Target, the proteic killer suppression protein of Methylobacterium: MAIQSFADDATEAVFRGRHPRGIPFAILKVARRKLRQIHAAASLNDLKVPPGNRLHPLTHDRAGQHAIWINDQFRICLRWTETGPAEVEIVDYH

Starting antibody Fv: VH: QVQLQESGPGLVKPSQTLSLTCSFSGFPLNSLSIGIGWIRQPSGKGLEWLAYIDGDDDKYYNPSLKSRLTISKDTSKNQVSLKITSVTAADTAVYFCARGVNGFFDYWGQGTLVTVSS VL: DIQMTQSTSSLSASVGDRVTITCRASQRIYKFLAWYQQKPGKAVKLLIYYATTLQSGVPSRFSGSGSGTDYTLTISSLQQEDFATYFCQQYASVPGTFGQGTKLEIK

Here is the predicted structure of the unmutated complex.
Amino acid sequence: MAIQSFADDATEAVFRGRHPRGIPFAILKVARRKLRQIHAAASLNDLKVPPGNRLHPLTHDRAGQHAIWINDQFRICLRWTETGPAEVEIVDYH
Amino acid sequence: QVQLQESGPGLVKPSQTLSLTCSFSGFPLNSLSIGIGWIRQPSGKGLEWLAYIDGDDDKYYNPSLKSRLTISKDTSKNQVSLKITSVTAADTAVYFCARGVNGFFDYWGQGTLVTVSS
Amino acid sequence: DIQMTQSTSSLSASVGDRVTITCRASQRIYKFLAWYQQKPGKAVKLLIYYATTLQSGVPSRFSGSGSGTDYTLTISSLQQEDFATYFCQQYASVPGTFGQGTKLEIK
């Protein structure tokens, strides 16, 4: 289901094939690939594959969101809505 | 097997344009993760990152030199070229090309010396 | 630009020694750090990427550590062939800047 919205301009820029400020050069390819996976997913559960995504729900200030891994320091967060993934954001989890 | 070889003019006069070619083999330059970077080393000094081009034809330049640098690729010839305009003695260095993987360099050429002299 | 500082420009050691080379970034680089070995007349060789991952074909006596801004290359038991100049490089940001190098010399 197509991505409905991005939480910031930087994440949208990566999805569109650009290299925005604030997104490390080193993660650009992986982040773009995973954003395309999110865009193509038919359901939230599709994101459980591959297992390296480590799909998990978030809590506290991100309750109702889920995350997949880029690596041990970066995640992609999203809210799965009736019309598809929304508020998609590349997040530094230092 | 991955191989990279630099070629250049050896000697360039001040104010001229320095042209370098990286000829590579053993991998295609059409993958999103793979690129070619140029790095230089003046005699007895450290390494200076100059420019990078990836398989998407995205180009990146050292901001301190950006107005003088042009990087390009010819995938049909397995070559990447770097041009540096308006050279001075400060551009005298060994010039390396190297294969980049998301920004680090796993294979390097042997380097080619370029001397800028009157 | 992110500046990379190798505070030691030259280091003397003997075969069999444990050697530590340090590298500091001017801002956080998220472990996007590589270590290289340079010898006269040889191509530069990648040793370590992502701060801790050993490149294929590199002897296990080489290891990397660190996070944030502070990173370390360690050689656990120095061999004759390890006398070289070692550079760190960050690849979190463009330009992918290098440290000034640490020359490891035989004592």

The site centres on the target's helical stretch from F25 to R33, with P24 just before it, and extends to N71 through F74, D92 and H94. Binder residues carry H: or L: for the heavy or light chain, target residues have no prefix, and numbering is sequential along each chain. All structures and outcomes here are computed predictions, unverified by measurement.

Comment on whether L:Y30Q favours or disfavours binding to the target. It is predicted to disfavour binding. In CDR-L1, the tyrosine lies against P24, Q73, F74 and D92, with a backbone hydrogen bond to Q73 and a hydrogen bond to D92. The glutamine mutant cannot be placed reliably, so lost packing is only a plausible explanation. The start remains the running best.

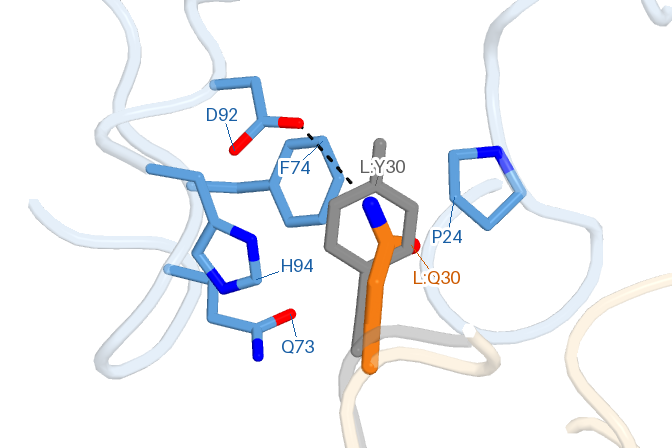
L:Y30Q near P24, Q73, F74 and D92, with the old side chain gray, the new one orange and target residues blue. Only one of the repeated predictions is pictured each time, with dashes for its possible hydrogen bonds; the description keeps to bonds found in a majority of the models.

If the running best acquires L:A92G, which direction would binding move? Probably nowhere; it is predicted to stay flat. This CDR-L3 residue bonds to F25 backbone to backbone, which glycine does too. The salt bridge from H:D56 to R32 disappears without evident cost. Alanine stays.

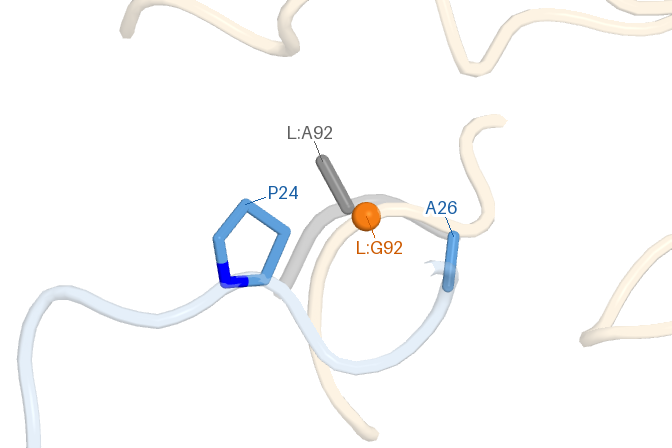
L:A92G beside P24 and A26.

Is H:L32P deleterious to binding? No; it is predicted to be highly advantageous. Leucine in CDR-H1 only grazes K29, whereas proline rests against it. Proline also restricts the backbone, so it may hold the loop in a shape that suits the helix. This mutant becomes the running best.

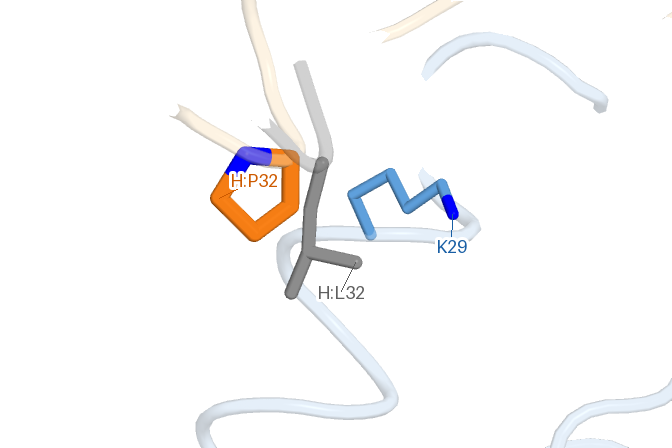
H:L32P beside K29.

Would H:D58E make the binder better? Probably not; it looks far worse. The CDR-H2 aspartate forms a salt bridge with K29. The longer glutamate reaches both K29 and R32, but H:D56 loses its own bridges to those residues. One acid seems to displace its neighbour, so conserving charge need not conserve a network. Aspartate stays.

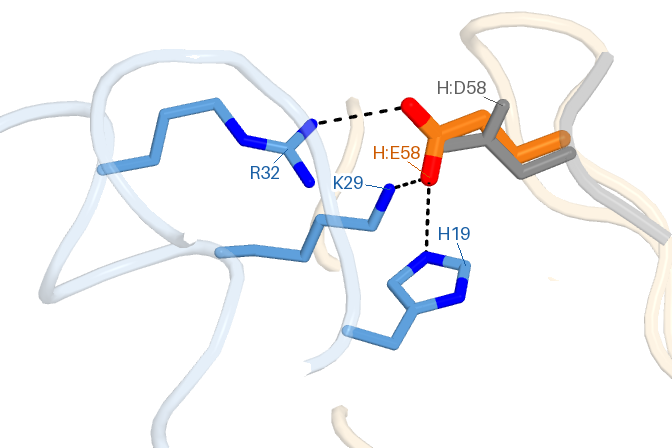
H:D58E with H19, K29 and R32 of the target.

Does H:S33E favour or disfavour binding? It is predicted to favour it. Serine in CDR-H1 hardly reaches K29, while glutamate lies along K29 and V30 and forms a salt bridge with R33. Its length and negative charge both appear to suit this basic face of the helix. The mutation is carried forward.

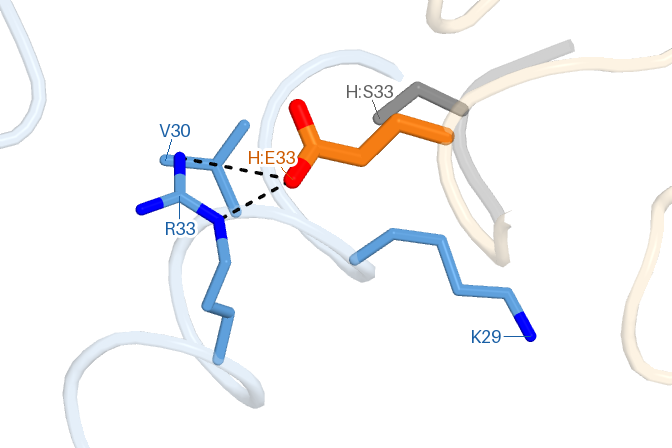
H:S33E with K29, V30 and R33.

Suppose the running best acquires H:N102V: which way would binding move? Downward, by prediction. Asparagine in CDR-H3 sits against A26, whereas valine only brushes F25, A26 and V30. Its branched shape probably fits less closely, even among nonpolar neighbours. Asparagine stays.

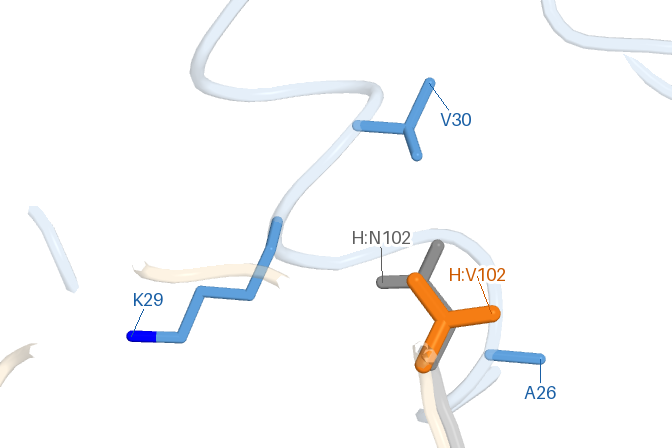
H:N102V with A26, K29 and V30.

Is L:S93T deleterious to binding? No, it is predicted to be neutral. Serine and threonine alike make only glancing contact with F25 from CDR-L3, so the added methyl group seems to have little to do. The running best is unchanged.

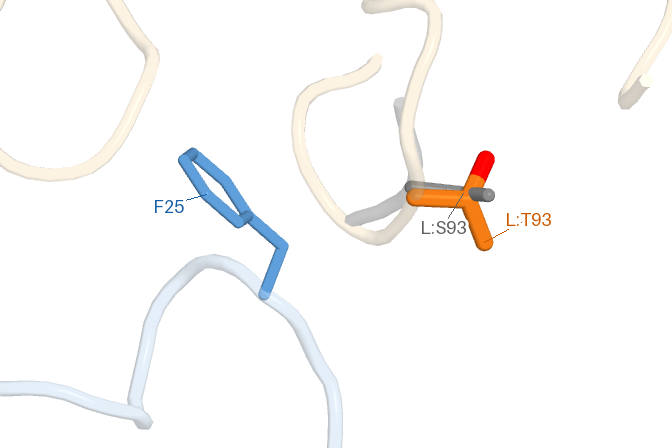
L:S93T beside F25.

Would H:S31N/L:Y30R make the binder better? Probably, yes, and both mutations are carried forward. Neither residue at H:31 contacts the target steadily. At L:30, arginine gives up tyrosine's contact with P24, keeps F74 and the backbone hydrogen bond to Q73, and adds a hydrogen bond to Q73 and a salt bridge with D92. Meanwhile L:R28 loses its bridge to D92 and its contact with H94. Arginine's new bonds are thus partly a trade, and the gain cannot be assigned to either mutation alone.

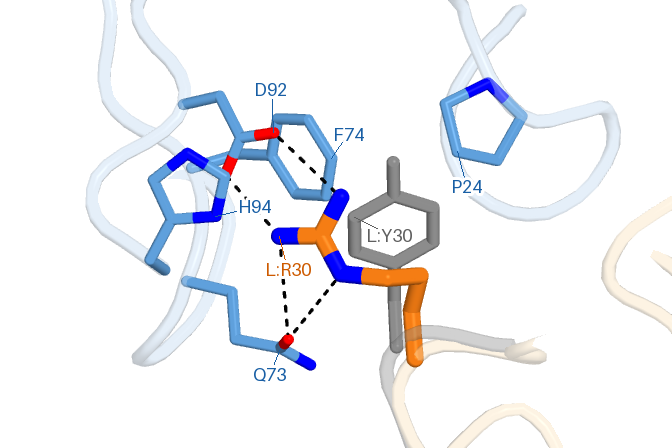
L:Y30R with P24, Q73, F74, D92 and H94.

Comment on whether H:E33D/H:Y60L favours or disfavours binding. It is predicted to disfavour binding strongly, and the pair is dropped. The mutant has no dependable modelled position on the target. Aspartate may be too short to reach R33, and leucine may cover F25 less well than the CDR-H2 tyrosine, but either change or both could be responsible.

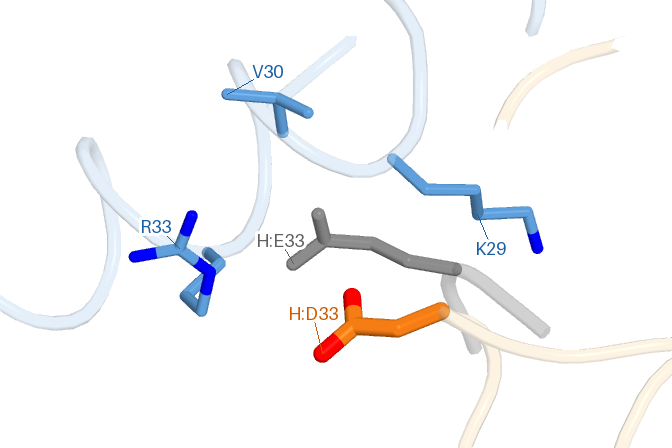
H:E33D laid onto the earlier design's pose, with K29, V30 and R33.

If the running best acquires L:R30Y/L:T52S, where would binding go? It is expected to stay level. Tyrosine meets P24 and F74 without arginine's bonds to Q73 and D92, while L:R28 regains D92 and H94, which may compensate. Position L:52 makes no lasting contact either way. The pair is not kept, though it casts doubt on arginine alone explaining the earlier gain.

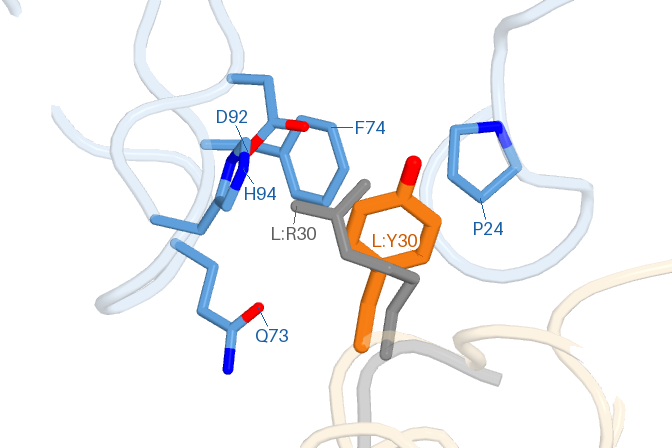
L:R30Y with P24, Q73, F74, D92 and H94.

Is L:Y50N deleterious to binding? Yes, it is predicted to be. The CDR-L2 tyrosine leans on N71 and D72 and hydrogen bonds to D72 and Q73. Asparagine, though polar, seems too short to keep hold of them, and the salt bridge from L:K31 to D72 goes as well. Tyrosine stays.

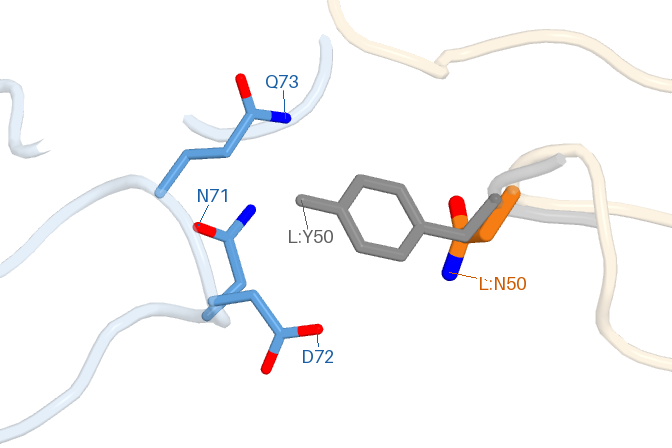
L:Y50N with N71, D72 and Q73.

Would L:R30H make the binder better? Probably not; it looks unchanged. Histidine keeps the contact with F74 but loses the bonds to Q73 and D92, and L:Y50 loses its hydrogen bond to Q73. These polar contacts apparently add little net benefit, perhaps because water can replace them. Arginine stays.

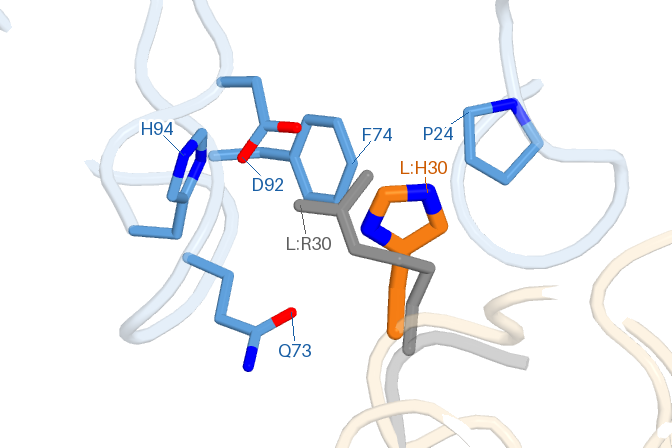
L:R30H with Q73, F74 and D92.

Does H:D56L favour or disfavour binding? It is predicted to disfavour it heavily. Aspartate pairs with both K29 and R32, whereas leucine merely skims R32 and cannot balance either charge. Across the interface, L:R30 also loses its contacts with Q73 and F74, suggesting a wider disturbance. Aspartate stays.

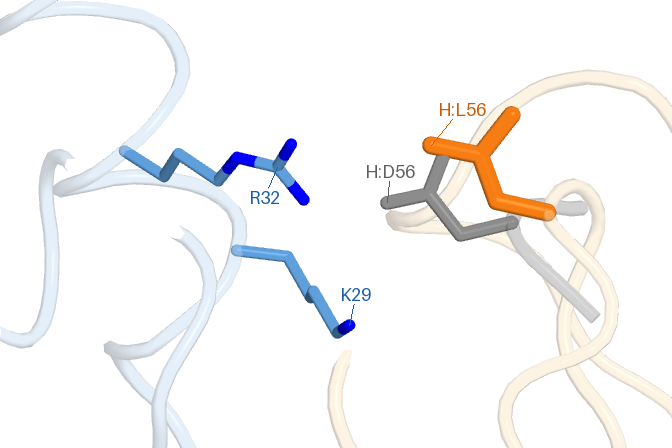
H:D56L with K29 and R32.

Were the running best to acquire L:R30Y/L:A92K, which direction would binding move? Probably nowhere, as modelled. Tyrosine retains only the contact with F74, while lysine preserves the backbone bond to F25 and reaches P24. The changes may offset each other, or each may matter little. Neither is kept.

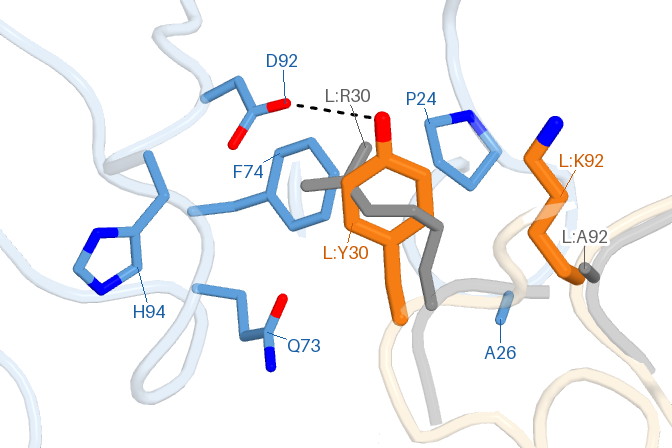
L:R30Y/L:A92K with P24, A26, Q73, F74 and D92.

Is L:A92L deleterious to binding? No, its computed effect is neutral. Leucine adds contact with P24, and H:E33 settles against R33, yet neither brings a visible benefit. The backbone bond to F25 persists with alanine, glycine, lysine and leucine, which probably explains the tolerance here. Alanine stays.

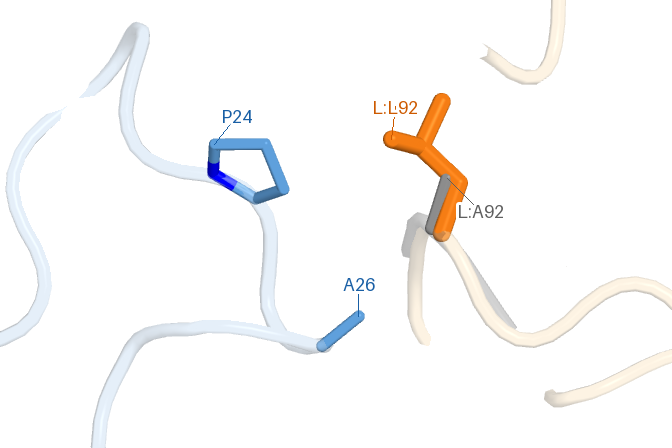
L:A92L beside P24 and A26.

Would H:E33L make the binder better? Probably not; it looks much worse. No trustworthy arrangement of the complex emerges, so the new contacts are unknown. Leucine could in principle lie along K29 and V30 but cannot form glutamate's salt bridge with R33, which suggests that the charge matters. Glutamate stays.

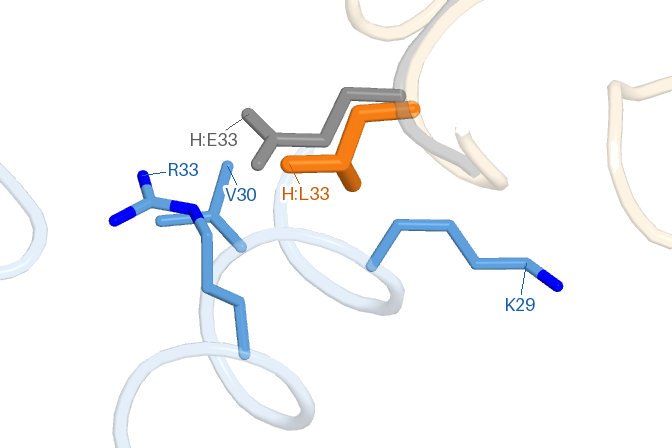
H:E33L laid onto the earlier design's pose, with K29, V30 and R33.

Comment on whether L:R30L favours or disfavours binding. It is predicted to do neither, so arginine stays. Leucine holds on to F74 and the backbone bond to Q73 while forgoing arginine's other bonds. Tyrosine, arginine, histidine and leucine all meet F74, so that contact may be the main job of L:30. Glutamine fared worse in the starting design, for reasons the contacts leave open.

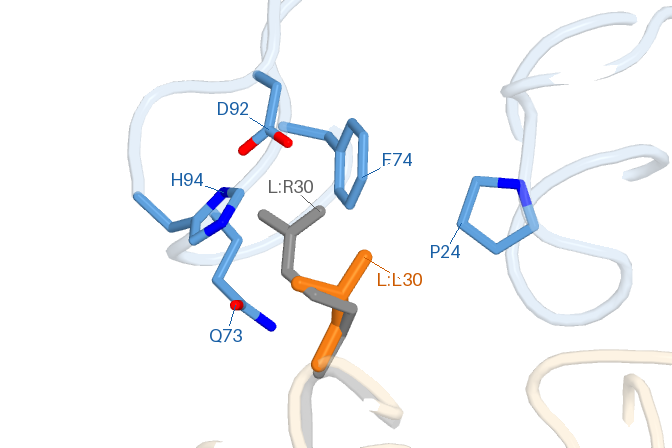
L:R30L with Q73, F74 and D92.

If the running best acquires H:P32V/H:Y60N, which way would binding move? Sharply downward, by prediction, and the pair is dropped. Valine still rests against K29, but asparagine scarcely reaches F25. H:D58 gains packing with K29, while L:R30 loses a hydrogen bond to Q73 and L:Y50 loses contact with N71. Lost aromatic cover of F25 and lost proline rigidity are both plausible causes, and this mutant cannot separate them.

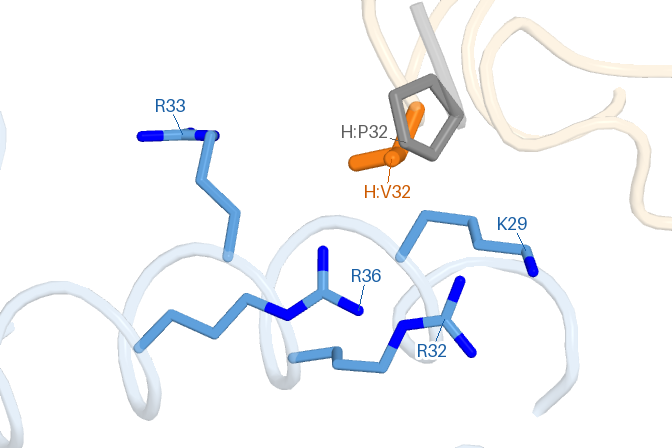
H:P32V with K29, R32, R33 and R36.

The best design of the series carries H:S31N/H:L32P/H:S33E/L:Y30R and is predicted to bind far better than the start, with a confidently modelled interface.

Its sequence: VH: QVQLQESGPGLVKPSQTLSLTCSFSGFPLNNPEIGIGWIRQPSGKGLEWLAYIDGDDDKYYNPSLKSRLTISKDTSKNQVSLKITSVTAADTAVYFCARGVNGFFDYWGQGTLVTVSS VL: DIQMTQSTSSLSASVGDRVTITCRASQRIRKFLAWYQQKPGKAVKLLIYYATTLQSGVPSRFSGSGSGTDYTLTISSLQQEDFATYFCQQYASVPGTFGQGTKLEIK

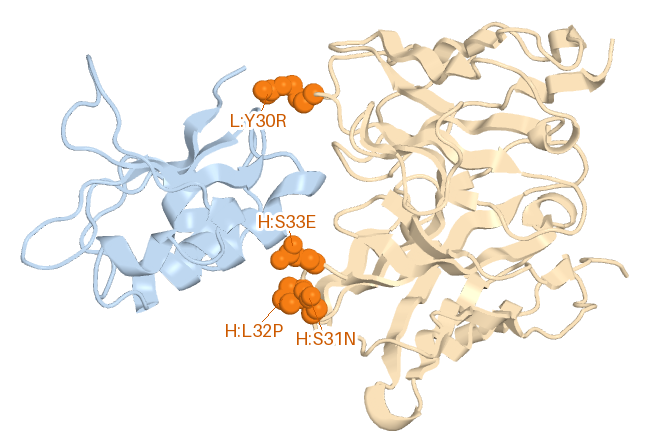
The whole final complex, with the target pale blue, the binder pale orange and side chains that differ from the start as orange spheres.

Against this target, the predictions favour acids of suitable length facing the basic helix: aspartates at H:54, H:56 and H:58 around K29, with H:D56 also reaching R32, and glutamate at H:33 for R33. Proline at H:32 brings the largest single gain. The nonpolar patch from P24 to I27 is covered by H:Y52, H:Y60, L:F32, L:Y91 and L:V94, with asparagine preferred to valine at H:102 beside A26. Near D72, the predictions favour tyrosine at L:50, accompanied by the positive charge of L:K31.

There is more freedom at L:30, where several side chains can meet F74, at L:92, which bonds through its backbone, and at L:93, which accepts serine or threonine. The predictions argue against leucine in place of the acids at H:33 or H:56, a longer acid at H:58, asparagine at L:50 and glutamine at L:30. Replacing H:Y60 also looks risky, although that evidence comes only from paired mutations.